Reading the interface of a minibinder against an archaeal tRNA methyltransferase

This site asks a binder to pair with exposed backbone and cover small hydrophobic patches on a surface crowded with lysine and arginine, where any buried polar group needs a partner. The target is the archaeal tRNA(Phe) 7-((3-amino-3-carboxypropyl)-4-demethylwyosine(37)-N(4))-methyltransferase, and the binder has 64 residues. All structures and binding effects here come from computation, not experiment.

Target sequence: MSFLNEKKQFLAKPDKSSAGETDKAILPLIKAINLLENYYTTSSCAGRIILIKEKGKKQKAAFLFRSHETVNFNKIKNALENTVKKTNETIYFKHEPAILHVSCSSIVKAQELVNVARECGWKKSGIIASKNKMIVELVSVEQLATPVAINSKIIITETYLKILVSEANNKLLLTRKKIKRLENLIKNK

Starting binder: DDDNEFEAEVRDGYVYVKDPDGEWELFGYFDGDQFSEDQILDRLFYFYTNKYNYENVSFILRFR

In silico complex, binder last:
Amino acid sequence: MSFLNEKKQFLAKPDKSSAGETDKAILPLIKAINLLENYYTTSSCAGRIILIKEKGKKQKAAFLFRSHETVNFNKIKNALENTVKKTNETIYFKHEPAILHVSCSSIVKAQELVNVARECGWKKSGIIASKNKMIVELVSVEQLATPVAINSKIIITETYLKILVSEANNKLLLTRKKIKRLENLIKNK
Amino acid sequence: DDDNEFEAEVRDGYVYVKDPDGEWELFGYFDGDQFSEDQILDRLFYFYTNKYNYENVSFILRFR
Repeated sequence: MSFLNEKKQFLAKPDKSSAGETDKAILPLIKAINLLENYYTTSSCAGRIILIKEKGKKQKAAFLFRSHETVNFNKIKNALENTVKKTNETIYFKHEPAILHVSCSSIVKAQELVNVARECGWKKSGIIASKNKMIVELVSVEQLATPVAINSKIIITETYLKILVSEANNKLLLTRKKIKRLENLIKNK
Repeated sequence: DDDNEFEAEVRDGYVYVKDPDGEWELFGYFDGDQFSEDQILDRLFYFYTNKYNYENVSFILRFR
């Protein structure tokens, strides 16, 4: 099957996302990439701020809070305080970067996209498949992950949580800027 | 809070998750030589929980 036919078939699939908030911040970039003949996007996320409880192996997770937008300190504090007494498991506060997977028509086109993305600050981007499919993973970089509660106890001060929330919001906003920079560069090609 | 356990399969590098209707939805492609099972699962968690708003998620991941 030709690349163009694969692209058409993949992009014709209906969107089954449940939240209606799927990646509004990354959607213009996705559209810009999909207009390019030699590329189509597959999986994507615009980055997020989460409060999460991870059990045992990484095969299970329970979200206490999840946002694709900047968050209010009191909302995070309340979510943490309301749940910390109900579990002895470790609770993490995280900002996760934007990640985008792109299918490419050739290794040359895959490398071109990686180069463009890295120029726009997506510096952990690379080719992740090159045998049968040419897949690029674009990663915006901004990460924050730290435990905030262990054994039913909040292990950080309120002042430190304020700092974590502020840093996560700054990282999310920087991620948004990098998404827009890449969109603009893609549209100018 | 309910636990949602999803069937996931890796077929020739393609990663699928079975939806409630029994249809397999594609969530990525990974070279088996370059990505460990843990790395594939990390990406699957990230993309799946971004697309769907479940509070509790686990996967049974199988290689076919």

The binder presents a helix, its third and fourth strands and nearby loops to the target. Each trial is compared with the baseline, the best design so far, which at first is the starting binder.

Trial 1 makes D31W, F47T and S58G, and the design is predicted to bind far more weakly. In the baseline, loop residue D31 hydrogen-bonds to the backbone of target S130, helix residue F47 rests on target S43, S44, I99 and H101, and strand residue S58 touches target K60. The variant cannot be placed reliably, so no single change can be blamed.

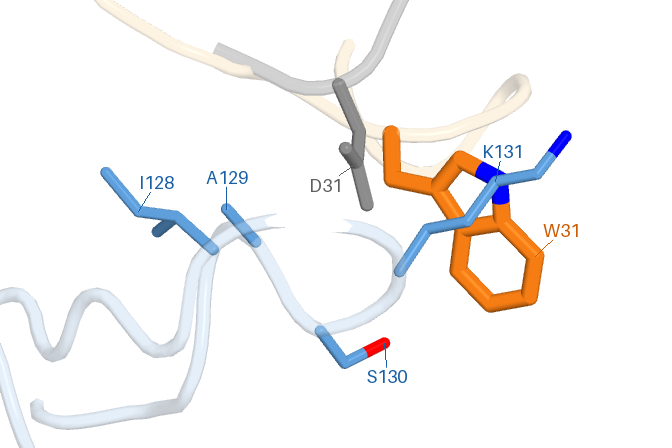
D31W near target A129, S130 and K131, with the old side chain gray, the new one orange and target residues blue. Throughout, dashed lines are the polar contacts of just the one model drawn; the description keeps to bonds found in a majority of the models.

With K51Y, E55K and S58Q in trial 2, the modelled interface deteriorates sharply. Binder K51, in the helix, and E55, in the following loop, normally pair their backbones with target S18 and F63. Such bonds need no particular side chain, and with the variant's placement uncertain, the contacts leave the loss unexplained.

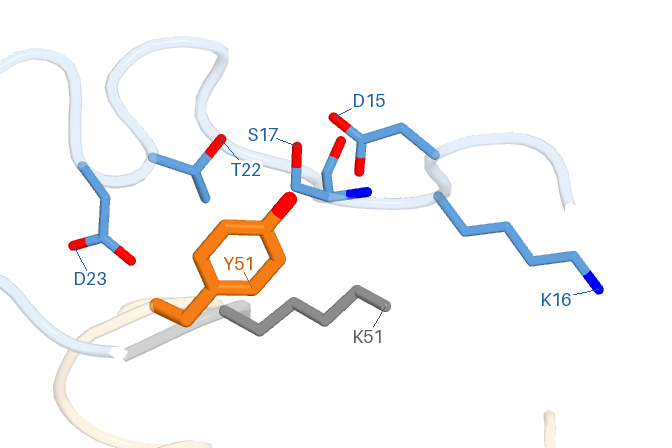
K51Y laid onto the earlier design's pose, near target D15, K16 and S17.

Trial 3 combines T49I, Y54W and V57L and is predicted to bind much more weakly, again without a dependable position on the target. Binder Y54 and V57 had made backbone bonds to target R66 and A61. On the helix, isoleucine removes the hydroxyl of T49, which had hydrogen-bonded to target R48, although added bulk at any of these positions could also matter.

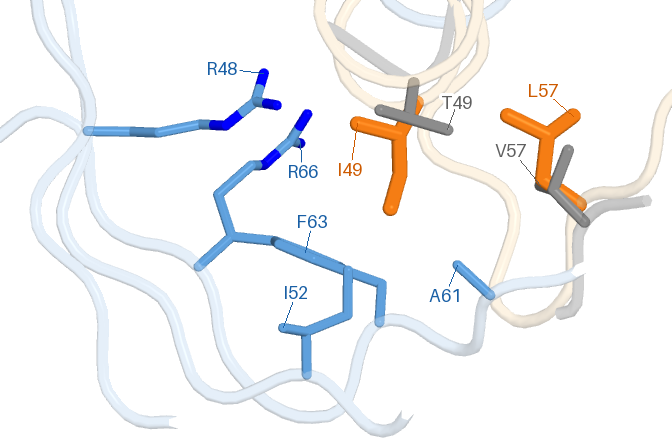
T49I and V57L among target R48, I52, A61, F63 and R66.

F35W, Y54F and V57I leave the modelled interface about as good as before in trial 4. The larger ring at loop position 35 keeps target I128 and also reaches E137, while binder F54 and I57 retain the backbone bonds. These positions seem to tolerate conservative changes, but the baseline stays.

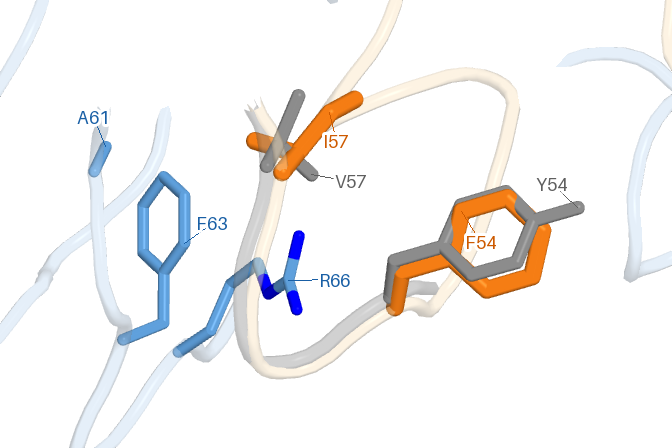
V57I and Y54F beside target A61, F63 and R66.

Trial 5 brings Y29L and F45W, and predicted binding weakens. On the third strand, Y29 spans target A129, K133 and I135, whereas leucine reaches only A129. On the helix, W45 gives up target Q59 and K60 for A61, F63 and a bond to the backbone of K58. The lost coverage at 29 may outweigh those gains, though the changes are not separated.

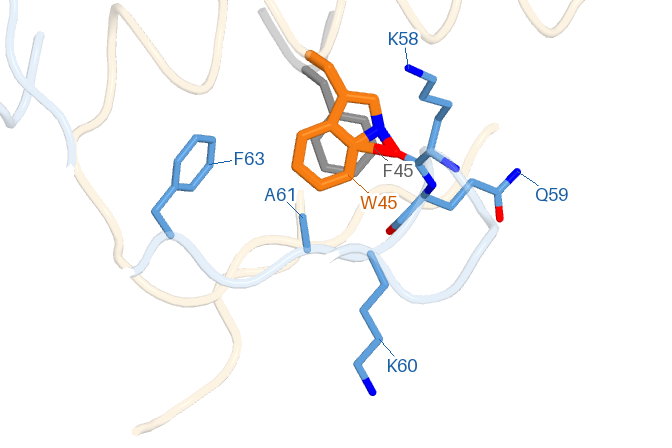
F45W beside target K58, Q59, K60, A61 and F63.

The modelled interface deteriorates badly with T49G, E55L and V57I in trial 6. All keep their backbone bonds, but glycine loses threonine's hydrogen bond to target R48 and its contact with F63. Since V57I was tolerated in trial 4, suspicion falls on the other changes, especially glycine, which also tends to destabilize helices.

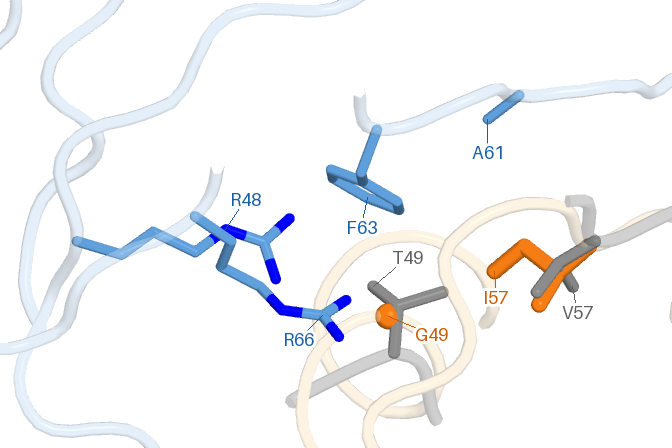
T49G and V57I with target R48, A61, F63 and R66.

Trial 7, with L26Y, F47L and K51R, is predicted to bind far more weakly. Binder L26, on the third strand, had touched target F10, and K51 had lain against target S17. Leucine may not replace the flat ring of F47 against target I99 and H101, but the model gives no trustworthy arrangement in which to check.

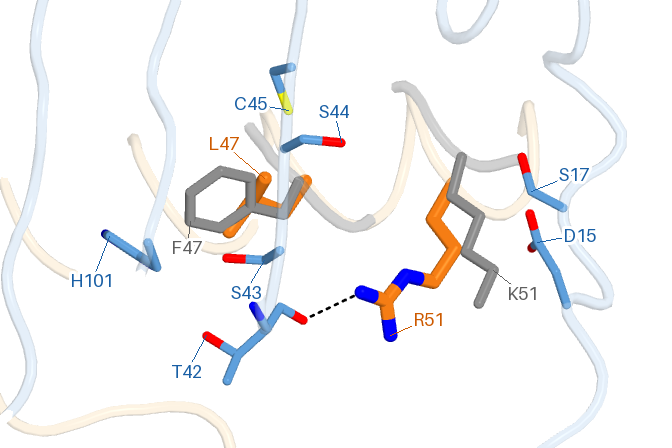
F47L and K51R near target S17, S43, S44 and H101.

G32L and T49S improve the modelled interface in trial 8, and both enter the baseline. Serine keeps threonine's bonds to target R48 and R66 and its contact with F63, so the methyl group appears dispensable. Loop position 32 makes no lasting target contact before or after. Binder Y29 and N56 newly touch target N132 and A62, but other contacts disappear, and the source of the gain is unclear.

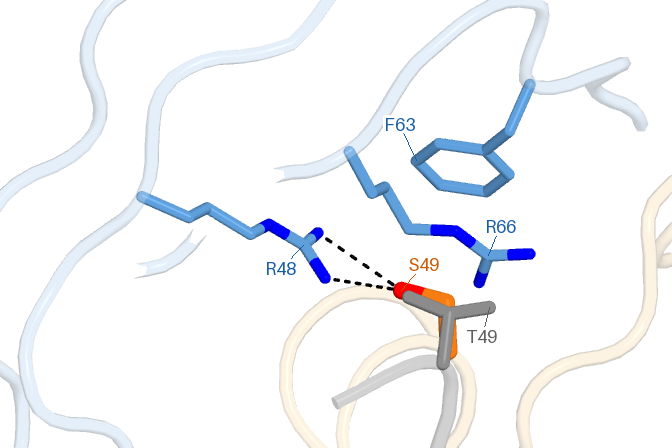
T49S beside target R48, F63 and R66.

In trial 9, E23R and F45Y make predicted binding much weaker. Binder E23, on the third strand, only grazes target K16, and arginine puts a like charge beside that lysine. F45, now against target A61 and F63, leaves them for K60 when it becomes tyrosine. Repulsion and lost hydrophobic contact are both plausible causes.

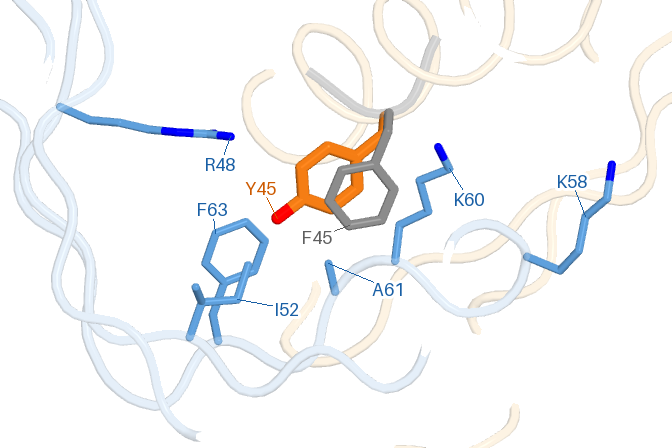
F45Y among target K58, K60, A61 and F63.

Trial 10 introduces F30M and S49P, and the modelled interface deteriorates greatly. The loop ring of F30 covers target H101 and I128, while methionine only brushes I128. Proline still meets target F63 but loses serine's bonds to R48 and R66, and it may distort the helix.

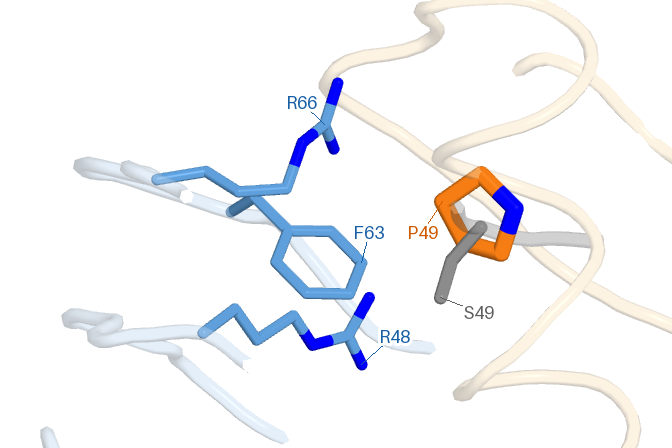
S49P beside target R48, F63 and R66.

The design carrying Y46R and S49W, trial 11, is predicted to bind far more weakly and has no reliable placement. Helix residue Y46 had rested on target C45, E96 and I99 and bonded to the backbone of P97. Arginine probably suits this partly nonpolar spot poorly, and tryptophan may be too large for the space serine occupies.

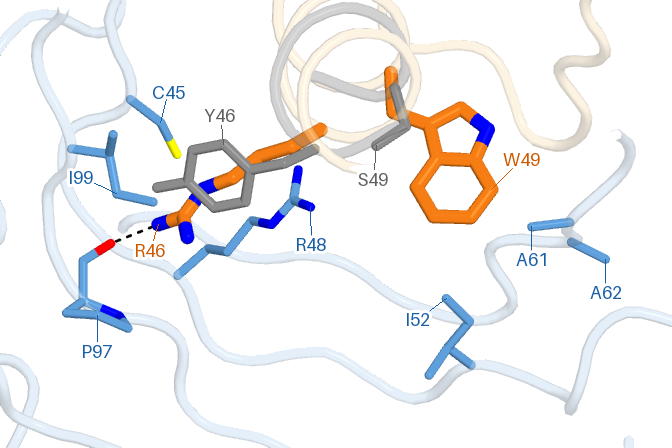
Y46R and S49W near target C45, R48, P97 and I99.

Trial 12 makes F47I and F59I, and the modelled interface deteriorates. Binder I59, on the fourth strand, keeps its backbone pairing with target Q59. I47 still touches target S43 and S44 but no longer I99 or H101, and binder F30 also loses H101. That points toward the missing ring at 47, without isolating it.

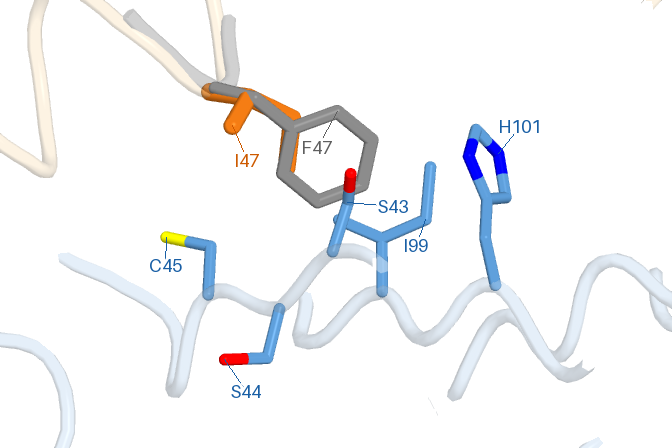
F47I beside target S43, S44, I99 and H101.

With D3E, N53Q and E55K, trial 13 is predicted to bind more tightly and becomes the baseline. In the loop after the helix, the longer Q53 keeps asparagine's backbone bond to target S18, settles against S18 and R66, and hydrogen-bonds to R66. That is the likeliest source of the gain, since position 3 has no stable target contact and K55 simply retains the backbone pairing with target F63. E55K was also in trial 2, so it is evidently not ruinous in every setting.

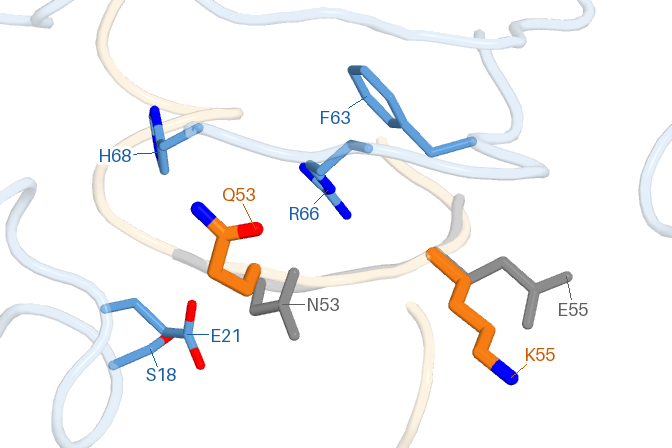
N53Q and E55K near target S18, F63, R66 and H68.

The modelled interface improves with L26E and N50D in trial 14, and both are carried forward. L26 no longer has a regular target contact, whereas glutamate forms a salt bridge with target K133. On the helix, D50 keeps asparagine's contact with target C45 and bond to H68 and adds a salt bridge to R48. Each change sets an acid beside a basic residue, so both may contribute.

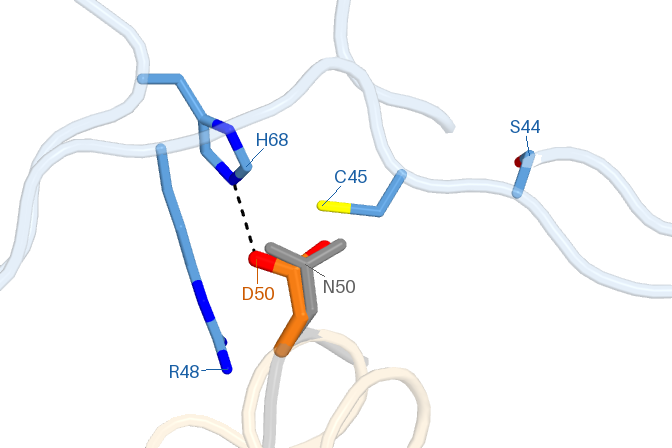
N50D among target S44, C45, R48 and H68.

F27W and R43Y, in trial 15, weaken predicted binding greatly. Either ring at strand position 27 only skims target S43. On the helix, tyrosine touches target H101 and hydrogen-bonds to E137 but cannot replace arginine's salt bridge to that glutamate. Binder Y29, F30 and S49 also lose contacts, suggesting a wider disturbance.

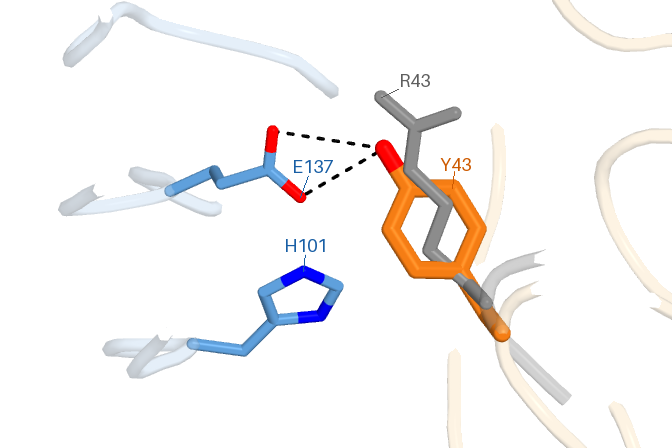
R43Y beside target H101 and E137.

Trial 16 combines F35M, F47M and F59N, and the modelled interface deteriorates sharply. The methionines touch the same target residues as the rings they replace, and N59 still pairs with target Q59. Binder Y46 and Q53 lose bonds to target I99 and S18, but the contacts explain little of so large a drop. Flexible or polar replacements may fill space or support the fold less well than phenylalanine.

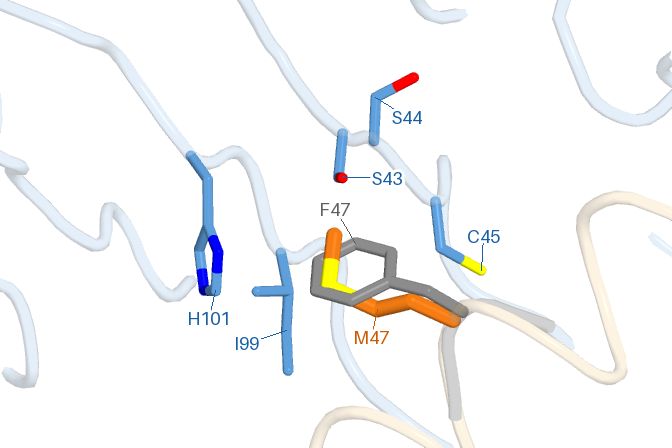
F47M beside target S43, S44, I99 and H101.

The best design is that of trial 14, carrying D3E, L26E, G32L, T49S, N50D, N53Q and E55K. It is predicted to bind far more tightly than the start, with a confidently modelled interface.

Final binder: DDENEFEAEVRDGYVYVKDPDGEWEEFGYFDLDQFSEDQILDRLFYFYSDKYQYKNVSFILRFR

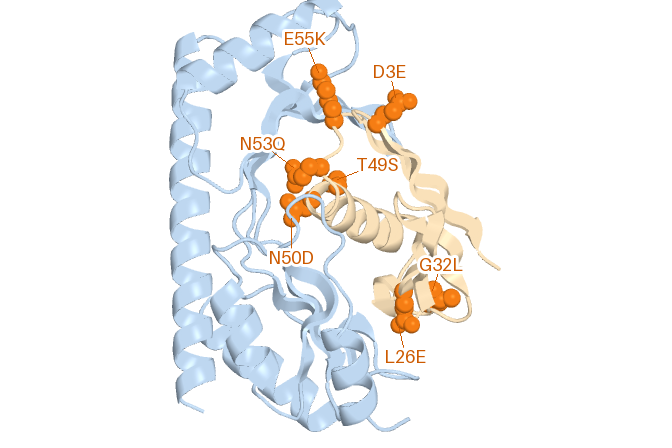
The final complex, with the target pale blue, the binder pale orange and side chains that differ from the start as orange spheres.

The predictions favor keeping the binder's aromatic core: F45 against target A61 and F63, Y46 against C45 and I99, F47 against I99 and H101, F30 against H101 and I128, and Y29 across A129, K133 and I135. Position 49 seems to want a small hydroxyl side chain near target R48, and glutamine at 53 reaches target R66. Binder residues 55, 57 and 59 pair through the backbone with target F63, A61 and Q59.

Around that core, the predictions favor complementary charge: acids at binder 50, 26 and 23 facing target R48, K133 and K16, and arginine at 43 facing target E137. They disfavor designs that replace the core rings, put glycine, proline or bulk at 49, or bring a positive charge near target K16. Every change was made alongside others, so each preference remains an inference.